# A helical minibinder against a winged helix-turn-helix regulator

A methionine sits near the end of one target helix, offering a flexible, nonpolar side chain for a binder to pack against. Beside it runs another helix, with an acidic patch, a hydrophobic middle and a lysine farther along. The target is a winged helix-turn-helix transcriptional regulator from Cognatishimia, possibly one domain of it.

Target sequence: MTDQENQGISATNFDIADFIPYRLAVAARAYSEEVAAIYREKFGLSIPEWRVLAHLMKEGKASVRDIEARVTMEKSKVSRAADRLKDRGLLTKRADTMDRRLVHIELTEDGEALMAELIPMVIALQKDFEARLGDDLDGLDRALTRILKDDVK

Starting binder, 89 residues: DLDTPEGFERRMREIAAELRRLGGDPWEKFAFLVARLEDVRRIRSPAFKARFARRLRALAREFIPEMPRQIRFLERILRRAERGEPDSD

Folding the sequences together gives this model.
């Protein structure tokens, strides 16, 4: 009852620090905070706000539904981030004339100016991160590509 | 010096050389081109400013042709920089 039952509950070779999903979560949080420090300090942007702006910079314009699907954020978080960005004059919102539930958003000139300042800074940080990985970068890229190809949720 | 023909052409050669050196990463080239907005802002002559912006748009089409949305973004910010001539400086 003792060791055998404890083995089934608490494996002696299991340590949460070695559990790959946990390690991925910790690593992702650490690097996301490095990026967030740049746009938070420079422009007072939250992570949800940054994700909306980055998506719009890539795609030009999008619906709130499209962003929700792409950035793994709740619809309410996307909508609130878009509202805060609109209140700062960084994007516009308009309801679709055919479906009022569909809201379209697009960067303003001020939003594009802000992104023009951030793009070089964020890409420089990405390049610094790649340089810190050195020879391990290709291995990480292959591993991430395989993980994401399986449509991990 | 960007307001002289010699300084202008030297800067354009430096920019083209850097784009060649950046290799095959189109996002790095795009970010480098976006950062050139600081050069546009420093030019005081409207004629040189417009010429510089025109040359940057041509370089974008040459070096990142696979990124049409990003080229259009760059074209929009450059057009606004051309129109937004700072006065008195």
């Amino acid at each position: 009852m003792t060791d055998q039952e404890n083995q089934g509950i608490s494996a002696t070779n299991f340590d949460i620090a070695d559990f790959i999903p946990y390690r991925l979560a910790v690593a992702a949080r650490a690097y996301s905070e490095e990026v967030a420090a740049i746009y938070r300090e420079k422009f007072g942007l939250s992570i949800p706000e940054w994700r909306v702006l980055a998506h719009l910079m890539k795609e030009g314009k999008a619906s709130v539904r499209d962003i929700e699907a792409r950035v793994t954020m709740e619809k309410s978080k996307v909508s609130r981030a878009a509202d805060r960005l609109k209140d700062r004059g960084l994007l516009t919102k308009r309801a679709d004339t055919m479906d009022r539930r569909l809201v379209h958003i697009e960067l303003t000139e001020d939003g594009e100016a802000l992104m023009a300042e951030l793009i070089p800074m964020v890409i420089a940080l990405q390049k610094d991160f790649e340089a810190r990985l050195g020879d391990d970068l290709d291995g990480l890229d292959r591993a991430l590509t395989r993980i994401l190809k399986d449509d991990v949720k | 010096d960007l307001d002289t023909p010699e300084g202008f052409e030297r800067r354009m050669r430096e920019i083209a050389a850097e784009l060649r050196r950046l290799g095959g990463d189109p996002w790095e080239k795009f970010a480098f081109l976006v950062a050139r907005l600081e050069d546009v802002r420093r030019i005081r002559s409207p004629a040189f400013k417009a010429r510089f912006a025109r040359r940057l748009r041509a370089l974008a089409r040459e070096f990142i042709p696979e990124m049409p949305r990003q080229i259009r973004f760059l074209e929009r910010i450059l057009r606004r920089a051309e129109r937004g001539e700072p006065d008195s400086d």

All structures and outcomes here are computed, and no experiment supports them. The binder approaches with its second and fourth helices. Each trial is compared with the reference, the best design so far. Mutated positions always belong to the binder, and the residues they touch belong to the target.

## The methionine and the hydrophobic middle

Trial 1 changes W to F at position 27 and R to S at position 80. W27 packs against M57, while R80 lies against E109 and forms a salt bridge with E112. The variant is a much poorer predicted binder, with no reliable placement on the target. The smaller ring, the lost charge or both could be responsible.

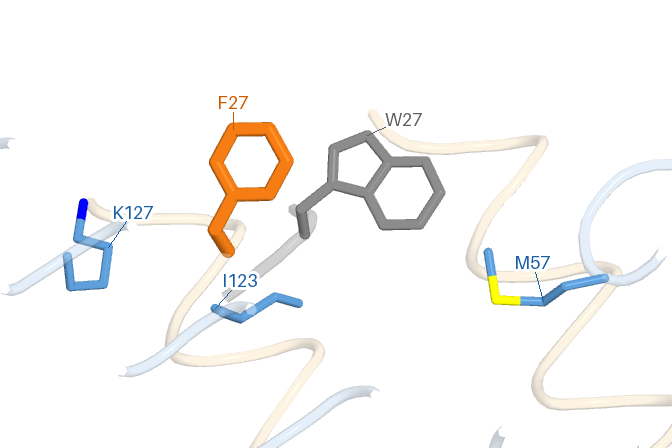
W to F at position 27 near target M57, I123 and K127, with old side chains gray, new ones orange and target residues blue. In every panel, a dashed line is a polar contact in that particular model; only those that persist from model to model count as bonds in the text.

Trial 2 changes V to L at position 34 and I to V at position 77. V34 touches A116 and P120, and I77 only grazes E112 and A116. The result is a better predicted binder and becomes the reference. L34 also reaches I119 and V77 settles against E112, although the W27 contact with M57 and the F73 contact with I119 lapse. Leucine's longer reach plausibly helps, but the mutations share the credit.

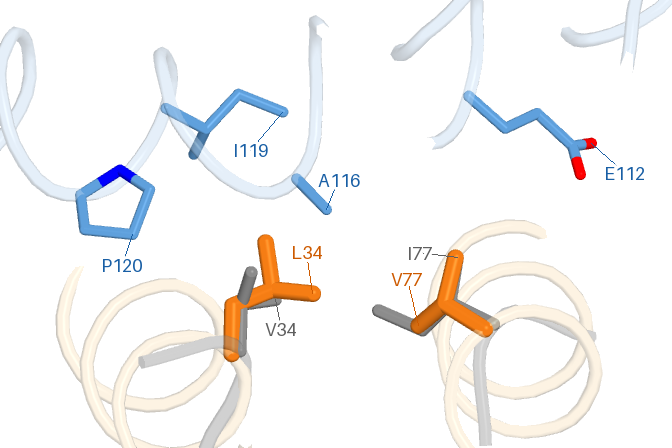
V to L at position 34 and I to V at position 77, with target E112, A116, I119 and P120.

Trial 3 changes L to Q at position 34, which covers A116, I119 and P120, and L to F at position 37, which brushes A116. This is a far poorer predicted binder, and its position is uncertain. A polar amide probably suits that nonpolar surface badly, and the ring may add crowding.

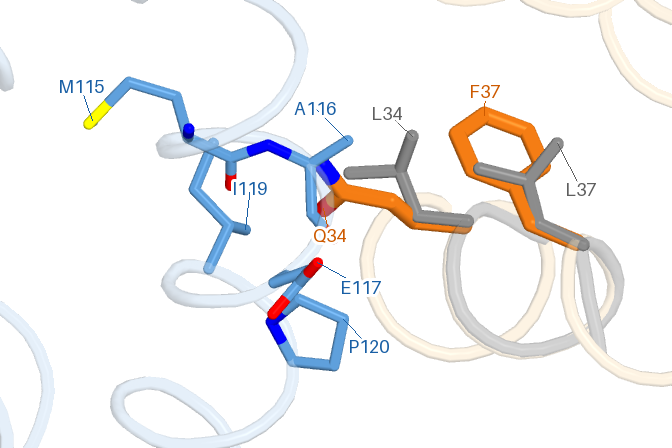
L to Q at position 34 and L to F at position 37, overlaid on the reference pose near target A116, I119 and P120.

Trial 4 makes a single mutation, F to L at position 30, where the ring rests on M57 and I119. It yields a better predicted binder, the new reference. L30 makes no lasting target contact, but W27 regains M57, E28 meets I123 and V77 meets A116. Removing bulk seems to let the neighbors seat more closely.

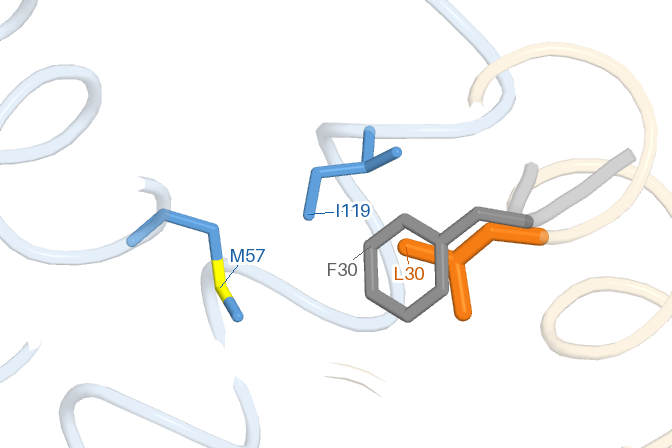
F to L at position 30, with target M57 and I119.

## The charged ends of the site

Trial 5 changes W to L at position 27, which lies on M57 and K58, and R to K at position 80, which bridges to E109 and E112. A much poorer predicted binder results. L27 touches I123 instead, and K80 pairs with D110. Binder E28 loses its salt bridge to K127, and R69 its backbone hydrogen bond to E59. Keeping hydrophobicity and charge is apparently not enough to preserve the fit.

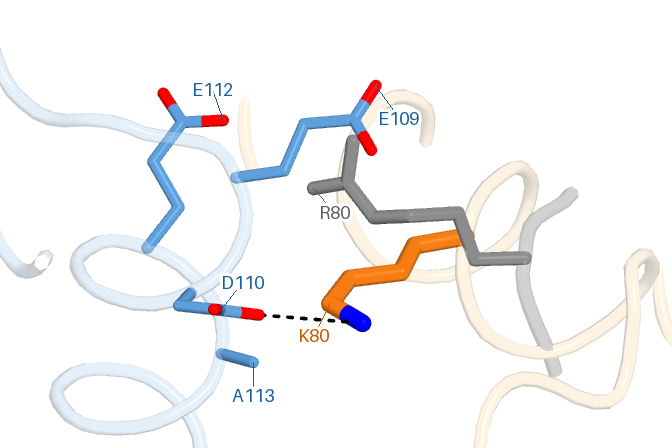
R to K at position 80, with target E109, D110, E112 and A113.

Trial 6 changes E to R at position 28 and F to Y at position 73. E28 touches I123 and pairs with K127, while F73 sits among M57, E112, M115 and A116. The pair makes a far poorer predicted binder, with no dependable pose. Arginine may repel K127, and the added hydroxyl may be hard to bury.

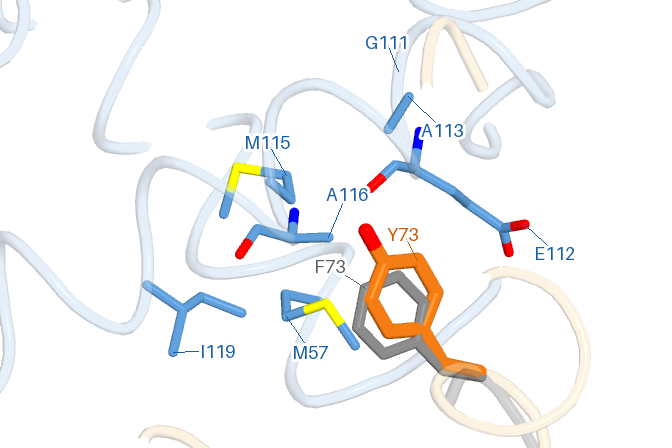
F to Y at position 73, overlaid on the reference pose near target M57, E112, M115 and A116.

Trial 7 changes E to D at position 28, Q to V at position 70, F to I at position 73 and V to I at position 77. E28 and F73 have the partners just described, Q70 hydrogen-bonds to the backbone of M57 and K58, and V77 touches A116. The design is a much poorer predicted binder and cannot be placed confidently. Valine cannot make those side-chain hydrogen bonds, and aspartate may fall short of K127, but no cause is isolated.

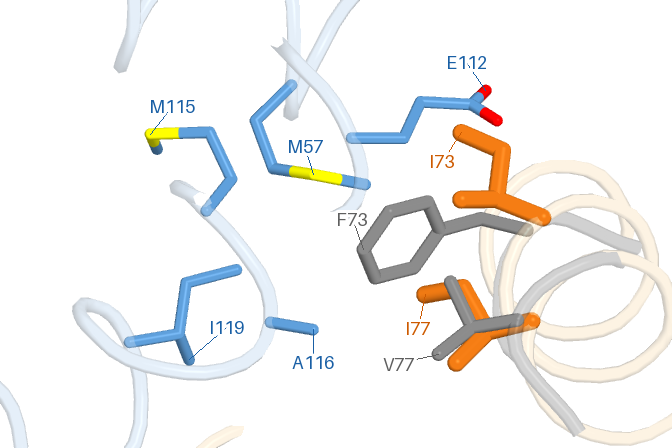
F to I at position 73 and V to I at position 77, overlaid on the reference pose near target M57, E112 and A116.

Trial 8 changes A to W at position 35, which skims P120, and R to N at position 80, the partner of E109 and E112. It produces a far poorer predicted binder. W35 packs against P120 and N80 hydrogen-bonds to E109, but position 80 has no salt bridges, W27 leaves M57 and E28 leaves I123. The new contacts seem a poor exchange.

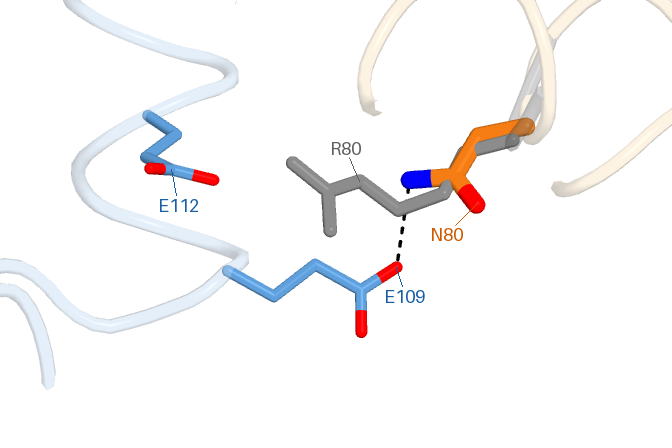
R to N at position 80, with target E109 and E112.

Trial 9 changes E to Y at position 28, L to W at position 34, R to N at position 76 and R to H at position 80. L34 covers the hydrophobic middle, E28 pairs with K127, and the arginines pair with E109 and E112. With these mutations the design is a much poorer predicted binder, lacking a trustworthy pose. Lost charge pairing at both ends, plus central bulk, is a likely explanation.

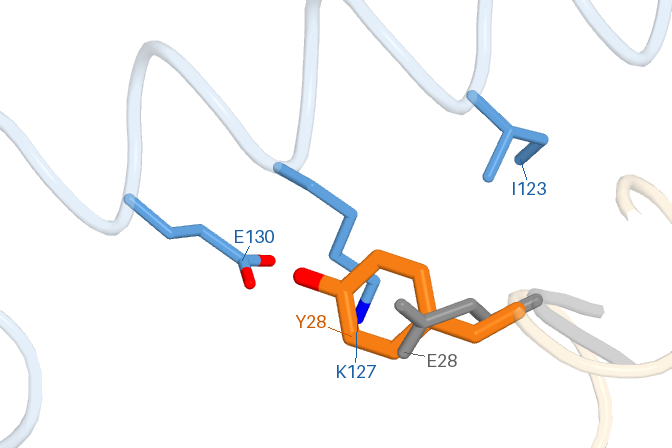
E to Y at position 28, overlaid on the reference pose near target I123, K127 and E130.

## The packing face and its margins

Trial 10 changes A to V at position 81, which has no persistent target contact. The variant is a comparable predicted binder and is not kept. V81 also stays clear of the target. Contacts shift elsewhere, with R80 turning toward D110 and A113 and W27 leaving M57, to little net effect.

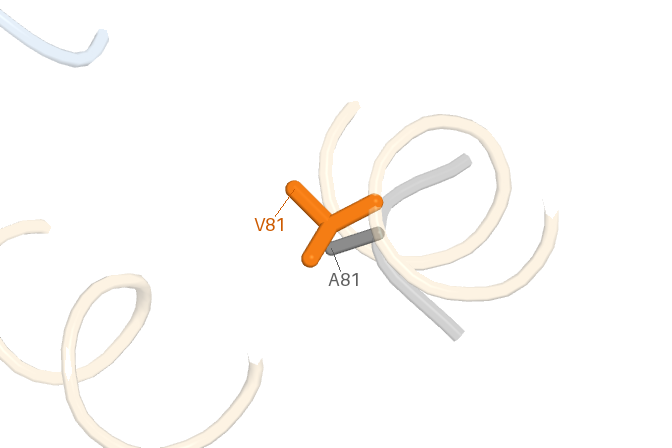
A to V at position 81, with no target residue close enough to draw.

Trial 11 changes A to S at position 35, R to T at position 36, R to A at position 57 and F to I at position 73. A35 skims P120, neither arginine holds a target contact, and F73 touches M57, E112, M115 and A116. This combination is a better predicted binder and takes over as the reference. S35 packs against P120, I73 keeps M57 and E112, and R80 moves to D110 and A113. No mutation can be credited alone, but I73 appears here and in trial 7, so its company evidently matters.

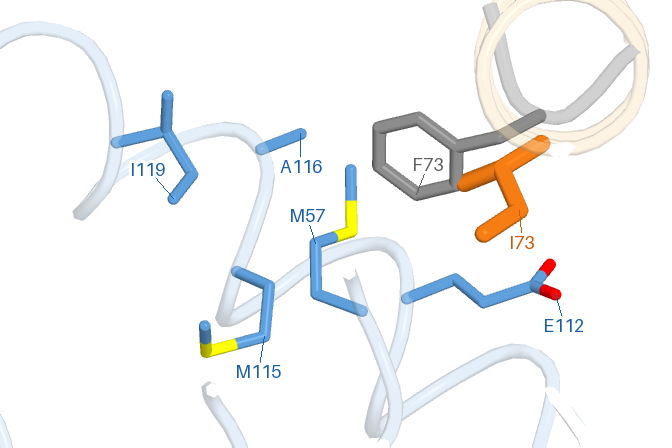
F to I at position 73, with target M57, E112, M115, A116 and I119.

Trial 12 changes V to L at position 77, which touches E112 and A116, and R to P at position 80, which now pairs with D110 and rests on A113. The outcome is a far poorer predicted binder with no well-defined placement. Proline removes the charge and probably distorts the helix, obscuring any effect of leucine.

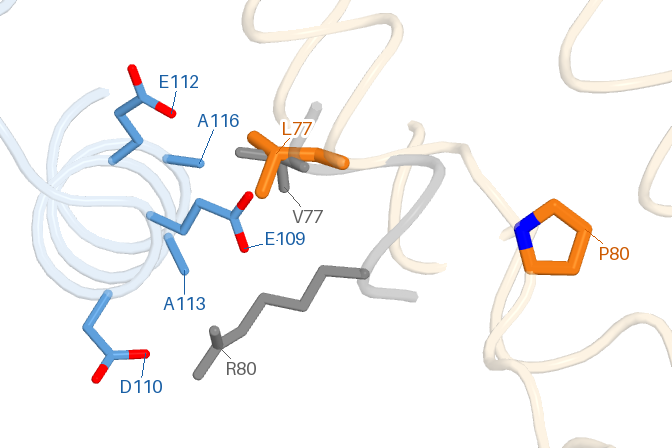
V to L at position 77 and R to P at position 80, with target D110, E112, A113 and A116.

Trial 13 changes L to F at position 34, S to Y at position 35, R to E at position 69 and R to Y at position 83. L34 and S35 lie on the hydrophobic middle, R69 hydrogen-bonds to the E59 backbone, and R83 pairs with E109. Together they give a much poorer predicted binder. F34 gains M57, but Y35 only grazes P120, E69 hardly reaches the target and Y83 loses contact. The lost polar interactions may outweigh the extra packing.

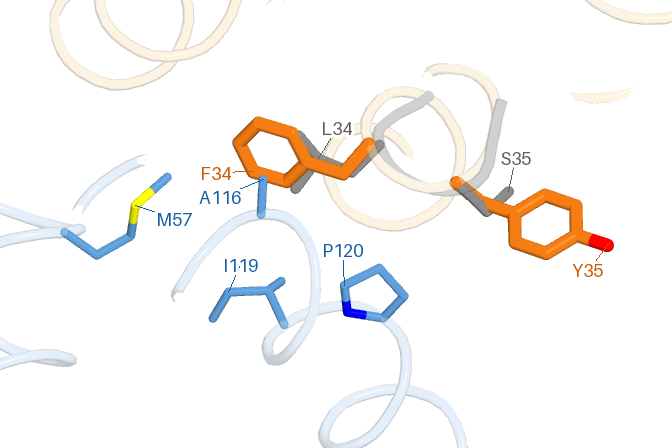
L to F at position 34 and S to Y at position 35, with target M57, A116, I119 and P120.

## The binder's loops and the flanks of the site

Trial 14 changes D to A at position 25 and R to A at position 72. Neither holds a target contact in the reference, although D25 pairs with K127 in the starting design. As a predicted binder the variant is about equal, and the reference stands. Neither alanine engages the target, and binder E28 comes near the like-charged target E130 without evident cost.

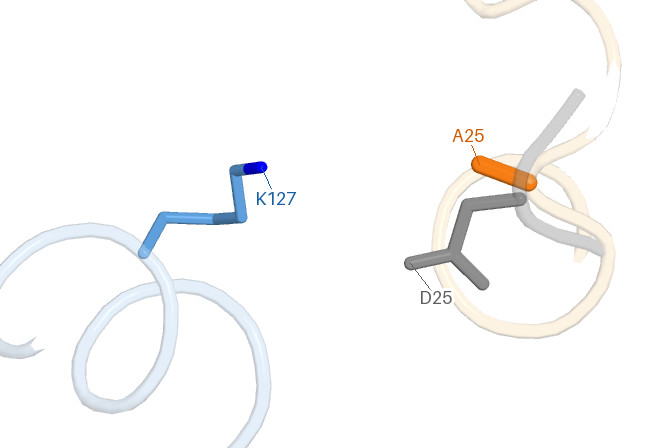
D to A at position 25, with target K127.

Trial 15 repeats D to A at position 25 and adds E to A at position 38, also without a stable contact. It is an essentially equivalent predicted binder and is not adopted. Both alanines stay off the target, and E28 again nears E130. These charges appear dispensable.

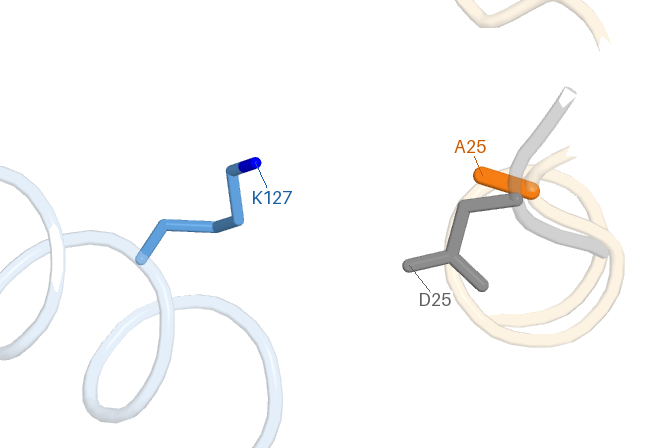
D to A at position 25, shown beside target K127.

Trial 16 changes D to P at position 25, V to T at position 77, D to E at position 87 and D to G at position 89. Only V77 has steady partners, E112 and A116. This design is a far poorer predicted binder. T77 keeps only A116, E87 presses against the acidic E117, W27 loses K58 and A31 loses I119. Repulsion and looser packing may both contribute.

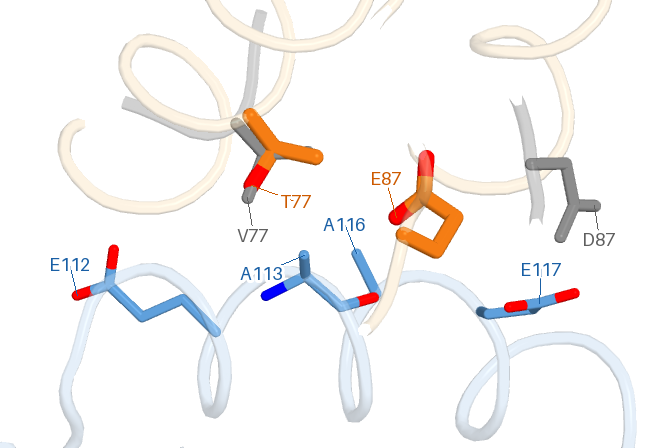
V to T at position 77 and D to E at position 87, with target E112, A116 and E117.

Trial 17 changes R to V at position 76, which pairs with E112, and D to G at position 89, which makes no regular contact. The variant proves a much poorer predicted binder, and its placement is doubtful. The lost salt bridge is the likelier cause, though the glycine is never tested alone.

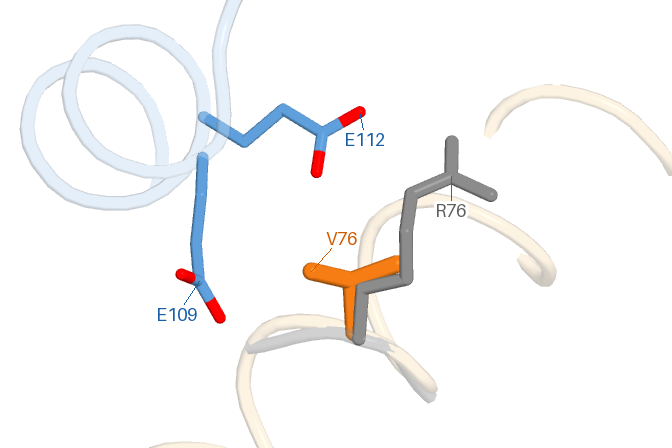
R to V at position 76, overlaid on the reference pose near target E109 and E112.

Trial 18 changes W to G at position 27, P to A at position 68, V to R at position 77 and P to D at position 86. W27 covers M57 and K58, V77 touches E112 and A116, and neither proline maintains a contact. What emerges is a far poorer predicted binder with no convincing pose. Glycine removes the packing side chain and may loosen the helix, while arginine may crowd the space beside A116.

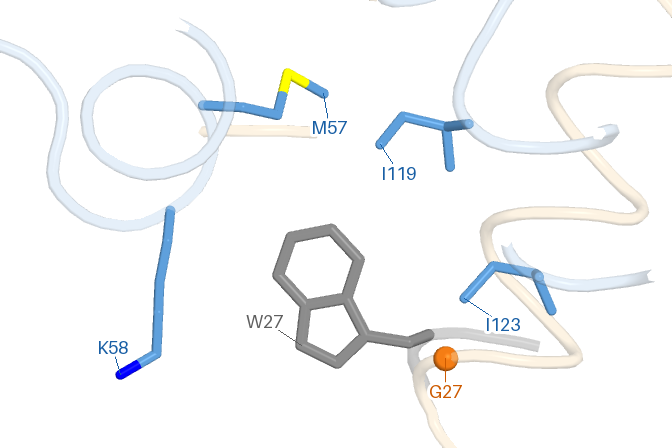
W to G at position 27, overlaid on the reference pose near target M57, K58, I119 and I123.

## The interface as a whole

The best design comes from trial 11 and retains the mutations of trials 2 and 4. It is a far better predicted binder than the start, with a confidently modelled interface.

Final binder: DLDTPEGFERRMREIAAELRRLGGDPWEKLAFLLSTLEDVRRIRSPAFKARFARRLAALAREFIPEMPRQIRILERVLRRAERGEPDSD

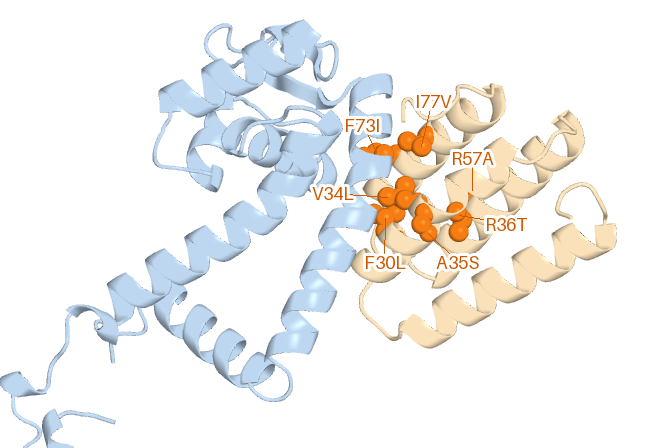
The final complex, with the target pale blue, the binder pale orange and side chains that differ from the start as orange spheres.

Against the target's methionine and hydrophobic middle, the predictions favor a large ring at binder position 27 and modest side chains elsewhere: L30 set back, A31 on I119 and I123, L34 across A116, I119 and P120, S35 on P120, I73 on M57 and V77 on A116.

Around this core they favor long polar side chains. Binder E28 pairs with target K127, R69 and Q70 hydrogen-bond to the backbone from M57 to E59, and R76, R80 and R83 meet the acidic E112, D110 and E109.

The predictions discourage replacing W27 or these polar residues, adding rings at positions 34 and 35, putting proline within the fourth helix, and bringing an acid against target E117. Those warnings rest on combined mutations, so they describe a pattern more firmly than the cost of any one substitution.